# Designing a minibinder against a DUF2442 domain protein

The target is a DUF2442 domain-containing protein from *Suipraeoptans intestinalis*; the sequence used here may be one domain of it. The binder is a 91-residue helical minibinder. Everything below, structures and binding outcomes alike, comes from computation; nothing has been measured at the bench.

Target sequence: MYMVFHHAAKELRLLGEGVLEVDFVNGERRRYDMKVLIPKIPCMKRLIEEEDFFQKGVLSPAGWGIRWDDEVDTDIEEIYVNGVAI

Starting binder sequence: ELSLEERPQRFIYRTFSIIREHKELLRKLRELRENASSEVKKKISEKRIRLFSAEDALDRAILADDDEKFAEGAKELKKAKDEVEKFLDEN

Backbone model:
Amino acid sequence: MYMVFHHAAKELRLLGEGVLEVDFVNGERRRYDMKVLIPKIPCMKRLIEEEDFFQKGVLSPAGWGIRWDDEVDTDIEEIYVNGVAI
Amino acid sequence: ELSLEERPQRFIYRTFSIIREHKELLRKLRELRENASSEVKKKISEKRIRLFSAEDALDRAILADDDEKFAEGAKELKKAKDEVEKFLDEN
Repeated sequence: MYMVFHHAAKELRLLGEGVLEVDFVNGERRRYDMKVLIPKIPCMKRLIEEEDFFQKGVLSPAGWGIRWDDEVDTDIEEIYVNGVAI
Repeated sequence: ELSLEERPQRFIYRTFSIIREHKELLRKLRELRENASSEVKKKISEKRIRLFSAEDALDRAILADDDEKFAEGAKELKKAKDEVEKFLDEN
């Protein structure tokens, strides 16, 4: 029986223009462009349109997600599953 | 400075369903916000803040390997979850 593990981040780098990188506890790394979420989640455009907002992103304490404010956040699993392995 | 490399393995299995439910509630609140009035949007913001605060407490208990703090965090998260579910049912 295979246990499903929640992937957790240990480090976040915010590269600008919606692009970020995440180092995972398991040693994997992903690069992800938050702009791909805008069509489905319109509030994500704030990451591009508001000056200095993108750079406020932080990992939650146990690495389950990335938060910018009370409206804009993403599950770290989005980055793991849909990000580009680097 | 805290990392999941320090997280005790015994908490991983207990937290999986809790975290999944928590994230589902955050998603439902985002969907509700899409067409909500300004008053309801403010209440949604308060609920999301409540959920994040409860998650942070639980996460810190996990990283501290503290069974009592974990039980407290899980209890607070359940309280927040119940309030959000009631709010979603009403709206």

## The site

The binder lays its first two helices across the target. The surface they meet has two characters. One part is greasy and aromatic: Tyr2, Met3, Val4, Phe5 and His6 near the start of the target chain, Val25, and a loop running through Ser60, Pro61, Ala62 and Trp64. The other is charged: Asp70, Glu71, Asp73 and Asp75 form an acidic stretch, with the basic Arg67 close by.

In the starting design, helix 1 of the binder sets Ile12, Tyr13, Phe16 and Ile19 against the greasy part, then Lys23, Arg30 and Arg33 against the acids. Helix 2 brings Arg48 to Asp70 and Asp73, Glu55 and Asp56 to Arg67, and Asp59 to the Pro61–Ala62 loop.

Each design below edits the incumbent, the best design so far. An edit is carried forward only if its design replaces the incumbent.

## Tyrosine 13 to tryptophan, glutamate 34 to tryptophan, isoleucine 49 to lysine, aspartate 56 to glutamate

With these four edits together, predicted binding is weaker, and the incumbent stays. In helix 1, Tyr13 rests on the target's Met3, but Trp13 finds no steady partner; Trp34 keeps the contact with Pro42. In helix 2, Lys49 gains a salt bridge to Asp70, while Glu56 loses the one Asp56 makes with Arg67. One new charge pair probably does not repay the contacts lost, though the edits cannot be separated.

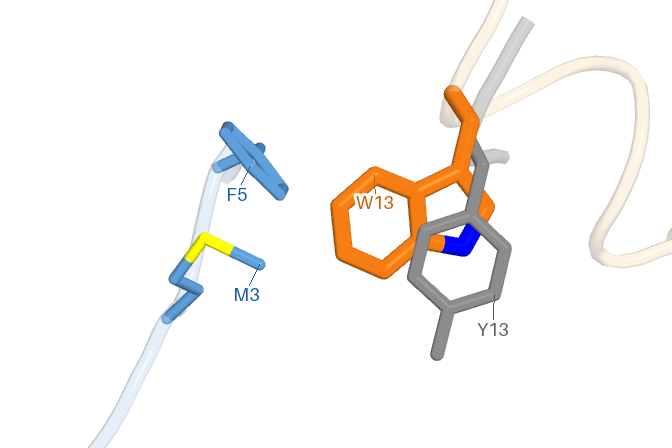
Tyrosine 13 to tryptophan, with the target's Met3 and Phe5; old side chain gray, new one orange, target residues blue. The close-ups each come from a single predicted structure, whose polar contacts are dashed; a bond that most other predictions lack is treated as absent in the text.

## Threonine 15 to serine

This single edit in helix 1 is predicted to be harmless: computed binding stays about level, and the incumbent is kept. Thr15 only grazes the target's Trp64, and Ser15 does the same. The two side chains are both small and polar, which probably explains why so little changes.

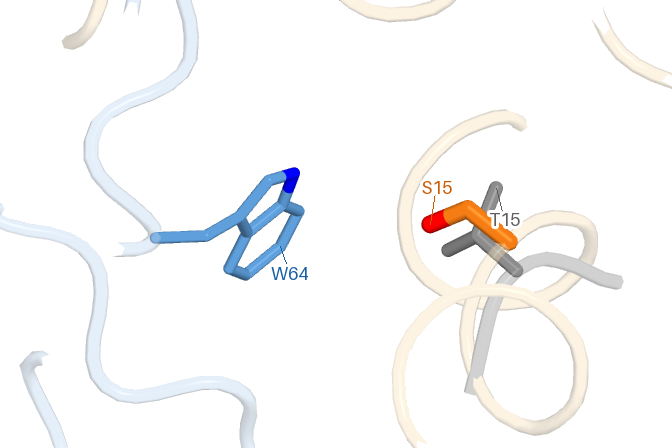
Threonine 15 to serine, near the target's Trp64.

## Isoleucine 19 to alanine

Computed binding goes down with this edit, so isoleucine stays. Ile19 sits mid-helix 1 against the target's Trp64. Ala19 still touches that ring, and binder residues His22 and Glu55 newly reach it too, but Ser45 loses its hydrogen bond to Asp70 and Asp56 its contact with Pro61. The likely reason is size: alanine offers a broad aromatic ring much less greasy surface.

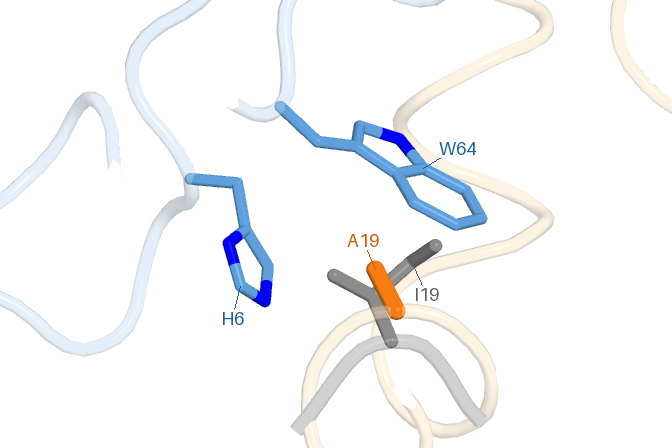
Isoleucine 19 to alanine, with the target's His6 and Trp64.

## Glutamate 5 to threonine, arginine 33 to leucine

This pair is predicted to bind more weakly, and neither edit is kept. Both positions lie on helix 1. Glu5 gives up a salt bridge to the target's Lys10, and Thr5 rests on Val25 instead. Arg33 pairs with Glu71, whereas Leu33 has no steady contact. Losing two charge pairs plausibly costs binding, but the design does not show which loss matters more.

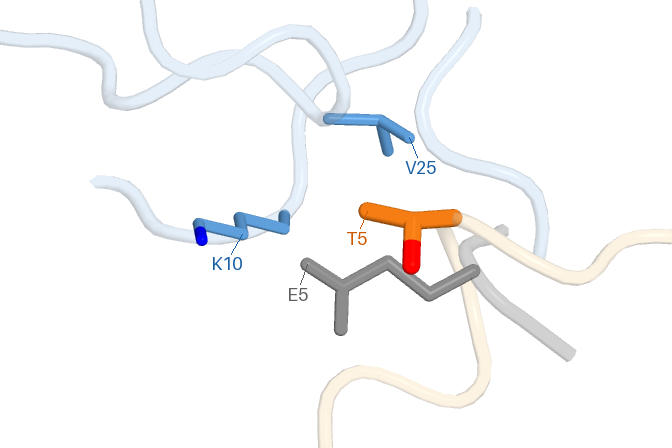
Glutamate 5 to threonine, with the target's Lys10 and Val25.

## Leucine 4 to glutamine, arginine 48 to alanine

Together these edits are predicted to be very harmful, and the incumbent stands. The model no longer settles on a dependable placement for the complex, so only the old contacts can be read. Leu4, early in helix 1, covers the target's Ala62. Arg48, in helix 2, bridges to Asp73 and hydrogen-bonds to the backbone of Asp70. Alanine has no charge to offer those acids, a likely part of the problem, though the glutamine may contribute.

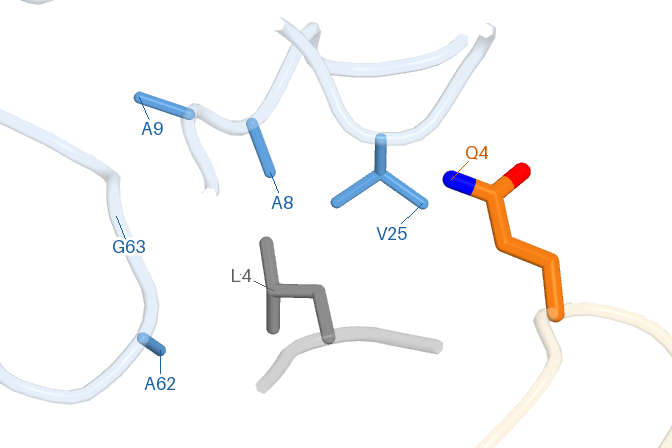
Leucine 4 to glutamine, laid onto the earlier design's pose, with the target's Ala8, Ala9, Val25, Ala62 and Gly63.

## Arginine 48 to histidine

On its own, this edit makes predicted binding far weaker, and arginine stays. Again the model finds no placement it can stand behind. Here the loss belongs to position 48 alone. Histidine is shorter than arginine and usually carries little positive charge at neutral pH, so it is probably a poor substitute beside Asp70 and Asp73.

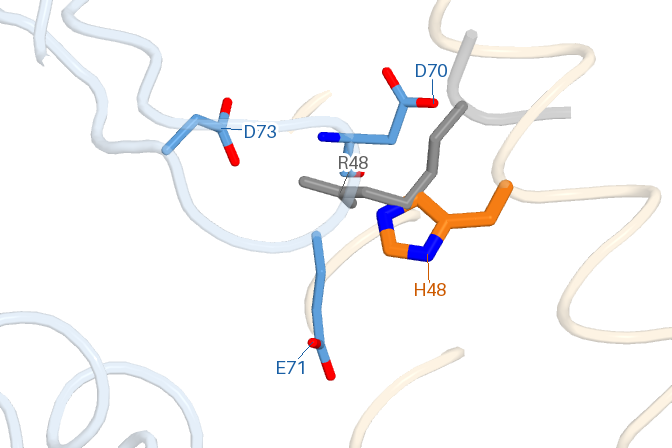
Arginine 48 to histidine, with the target's Asp70, Glu71 and Asp73.

## Leucine 26 to tyrosine, arginine 48 to methionine

Computed binding drops sharply with this pair, and the incumbent remains. The placement is once more unreliable. Leu26, in helix 1, has no steady target contact to lose, while Arg48 has its salt bridge and hydrogen bond. Methionine is long but uncharged, so length alone is probably not enough at position 48. Any harm from Tyr26 cannot be ruled out.

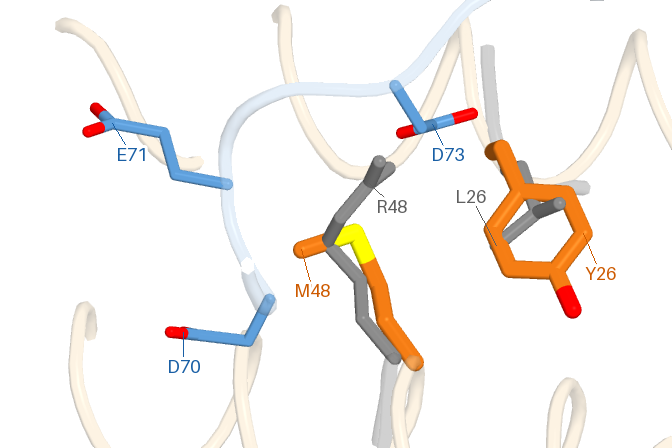
Arginine 48 to methionine and leucine 26 to tyrosine, laid onto the earlier design's pose, with the target's Asp70, Glu71 and Asp73.

## Histidine 22 to leucine

This single edit is predicted to be helpful, and the design becomes the new incumbent, carrying Leu22 forward. Neither His22 nor Leu22 holds a steady contact with the target. The one listed gain is elsewhere on helix 1, where the binder's Arg20 forms a salt bridge with Asp75. That may help, but the contacts do not really explain the improvement.

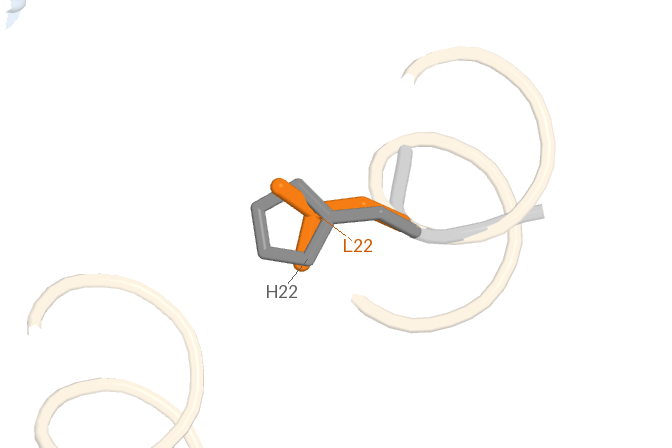
Histidine 22 to leucine; no target residue is close enough to be drawn.

## Isoleucine 12 to proline, tyrosine 13 to aspartate, phenylalanine 52 to tryptophan, aspartate 59 to glutamate

As a group, these edits are predicted to bind more weakly than the Leu22 incumbent, and none is kept. The binder shifts on the target. In helix 1, Pro12 loses Ile12's contacts with Val4 and His6, and Asp13 only grazes Met1 and Met3 where Tyr13 rests on Tyr2. In helix 2, Trp52 spreads over more of the acidic stretch, and Glu59 adds a hydrogen bond to Ser60. A likely cost is the greasy contact lost in helix 1, where proline also tends to disturb a helix.

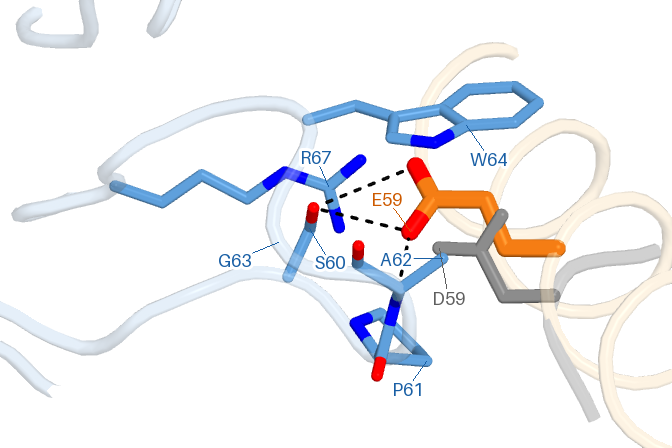
Aspartate 59 to glutamate, with the target's Ser60, Pro61, Ala62, Gly63, Trp64 and Arg67.

## Tyrosine 13 to phenylalanine

Predicted binding holds about steady with this edit, and the incumbent keeps its tyrosine. Phe13 loses the steady contact with the target's Tyr2, and two neighbors in helix 1 let go as well: Glu5 from Val25 and Thr15 from Trp64. In helix 2, Arg60 picks up Pro61. Since the edit removes only a hydroxyl, that group is probably not essential here.

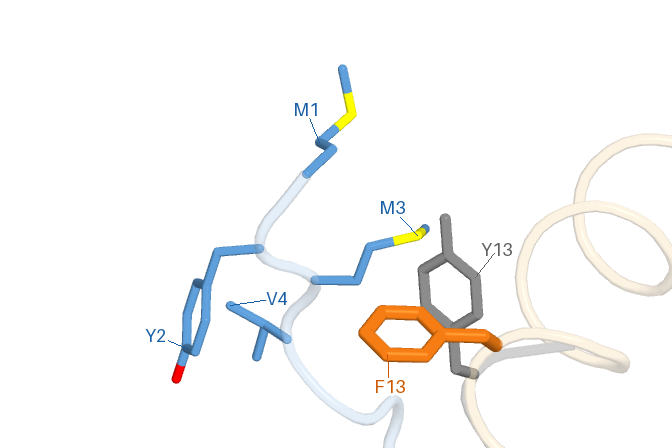
Tyrosine 13 to phenylalanine, with the target's Met1, Tyr2, Met3 and Val4.

## Glutamate 5 to lysine, isoleucine 12 to glutamine, glutamate 55 to arginine, aspartate 56 to serine

This combination is predicted to be severely harmful, and the incumbent stays. No trustworthy placement emerges. In the incumbent, Glu5 pairs with the target's Lys10, Ile12 covers Val4 and His6, and Glu55 and Asp56 both pair with Arg67. Lys5 and Arg55 would set positive charge against positive charge, a plausible source of trouble, although the four edits cannot be told apart.

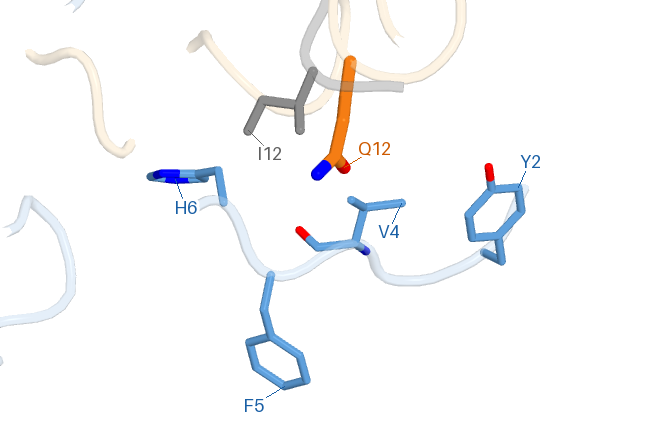
Isoleucine 12 to glutamine, laid onto the earlier design's pose, with the target's Tyr2, Val4, Phe5 and His6.

## Glutamate 5 to tyrosine, tyrosine 13 to tryptophan, glutamate 55 to tyrosine, leucine 63 to phenylalanine

Made together, these edits leave predicted binding much weaker, and none goes forward. The model again gives no dependable pose. Tyr5 and Tyr55 remove the negative charges that face Lys10 and Arg67 on the target, which probably hurts. The larger rings at positions 13 and 63 may matter too; Leu63, in helix 2, only skims Pro61 beforehand.

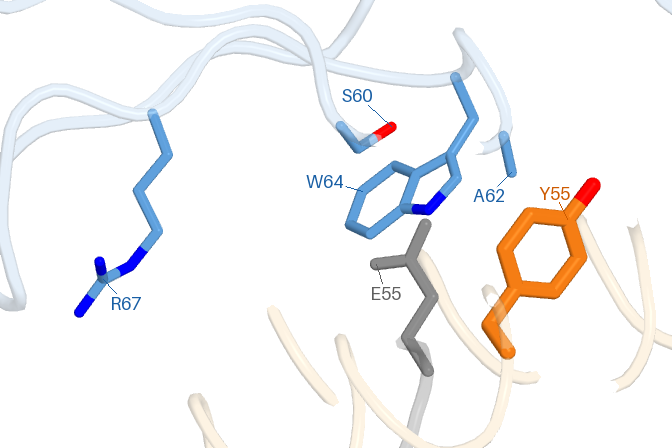
Glutamate 55 to tyrosine, with the target's Ser60, Ala62, Trp64 and Arg67.

## Proline 8 to leucine, isoleucine 12 to alanine, threonine 15 to serine, phenylalanine 16 to valine

With these four helix 1 edits, computed binding goes up, and all four join Leu22 in the new incumbent. The binder shifts. Leu8 gains contact with the target's Phe5 and Val25, where Pro8 has none. Ala12 moves to Phe5 from Val4 and His6, while Ser15 and Val16 touch only lightly. Lys23 now pairs with Asp75, and Arg20 no longer does. The new greasy contact from Leu8 may outweigh the trimming nearby, but no single edit can take the credit.

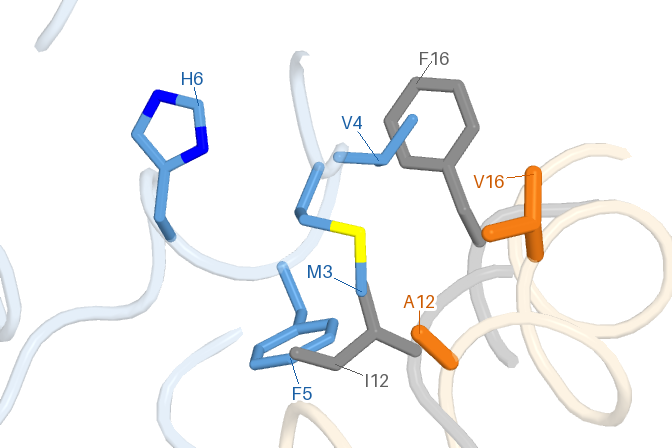
Phenylalanine 16 to valine and isoleucine 12 to alanine, with the target's Met3, Val4, Phe5 and His6.

## Leucine 4 to threonine, aspartate 59 to glutamate

This pair is predicted to bind more tightly, so Thr4 and Glu59 are carried forward in a new incumbent. Thr4 keeps Leu4's contact with the target's Val25. Glu59 holds on to Pro61, Ala62, Trp64 and the backbone of Ala62, and adds a hydrogen bond to Ser60. Lys23 also gains one to His6, while Arg30 loses one to the backbone of Asp73. The added polar contacts may help, but the two edits are not separated.

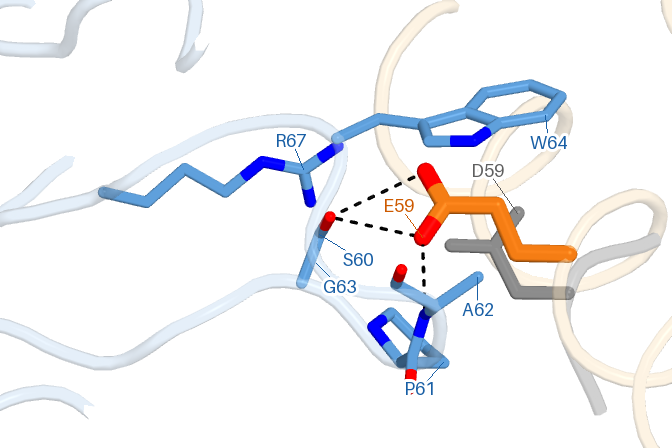
Aspartate 59 to glutamate, with the target's Ser60, Pro61, Ala62, Gly63, Trp64 and Arg67.

## Isoleucine 19 to alanine, aspartate 82 to alanine

Predicted binding is weaker with these two edits, and the incumbent keeps both original residues. Ile19 now touches the target's His6 and Trp64; Ala19 keeps only His6. Lys23 loses its hydrogen bond to His6 as well. Position 82, in helix 3, has no steady target contact before or after. The smaller side chain at 19 is again the likely cause, in line with the same edit made alone earlier.

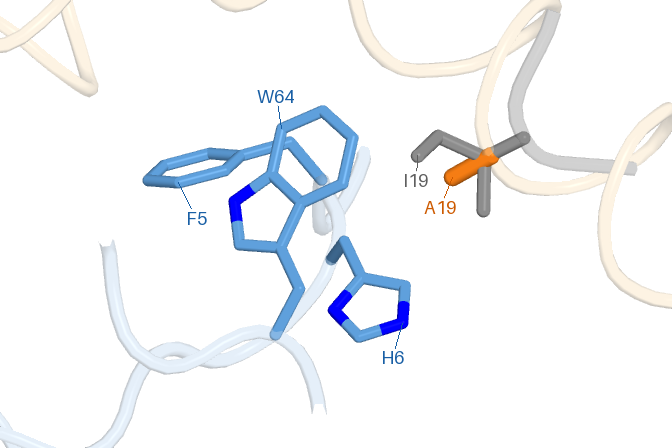
Isoleucine 19 to alanine, with the target's Phe5, His6 and Trp64.

## Arginine 20 to threonine, lysine 28 to glutamate

These helix 1 edits are predicted to make little difference, and the incumbent is unchanged. Neither position holds a steady target contact before or after, which probably explains the tolerance even though both charges change. Elsewhere, Arg30 regains its hydrogen bond to the backbone of Asp73 and Ser45 loses contact with Asp70.

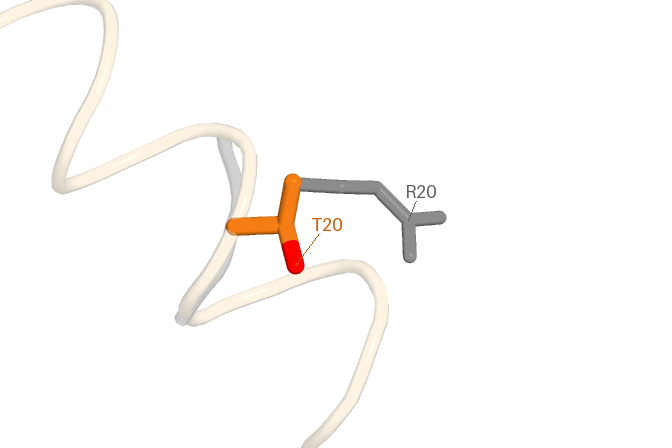
Arginine 20 to threonine; no target residue is close enough to be drawn.

## Arginine 60 to asparagine, leucine 77 to valine

Computed binding is about the same with this pair, so the incumbent stays. In helix 2, Asn60 keeps Arg60's contact with the target's Pro61, a likely reason the change is tolerated. Position 77, in helix 3, has no steady target contact with either residue. Ser45 again loses its touch on Asp70.

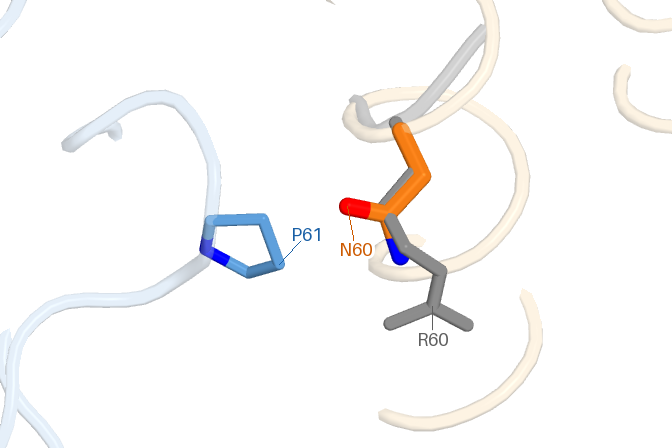
Arginine 60 to asparagine, with the target's Pro61.

## The final design

The best design is the one that brings in Thr4 and Glu59. It also carries Leu8, Ala12, Ser15, Val16 and Leu22, and it is predicted to bind far more tightly than the start.

Final binder sequence: ELSTEERLQRFAYRSVSIIRELKELLRKLRELRENASSEVKKKISEKRIRLFSAEDALERAILADDDEKFAEGAKELKKAKDEVEKFLDEN

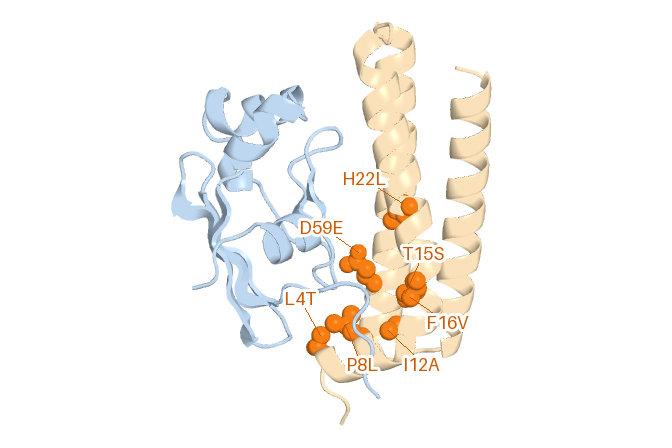
The whole final complex, target pale blue and binder pale orange, with the side chains that differ from the start as orange spheres.

## What this target wants from a binder

The predictions favor a long, positively charged side chain facing the acidic stretch. Arginine 48 is the clearest case: histidine alone is predicted to be very harmful, and alanine and methionine fare as badly in company. Arg30, Arg33 and Lys23 serve the same stretch, though only Arg33 is edited, and only alongside position 5.

They also favor a full-sized greasy residue at position 19, against Trp64 and His6. Alanine weakens predicted binding both times. Elsewhere on helix 1, size matters less simply: the smaller Ala12 and Val16 sit in an improved design that also gains Leu8 against Phe5 and Val25. At position 12, proline and glutamine appear only in weaker designs, always with other edits.

Near Arg67, negative charge at 55 and 56 looks worth keeping, and arginine or tyrosine at 55 worth avoiding, but those edits are never tested alone. Glutamate at 59 suits the Ser60–Trp64 loop in the final design, yet it also appears in a weaker group, so its own effect stays open.

Positions 20, 28, 60 and 77 tolerate the changes tried. Position 22 is a reminder that a residue without a steady target contact can still shift the prediction, here in favor of leucine, for reasons the contacts leave unclear.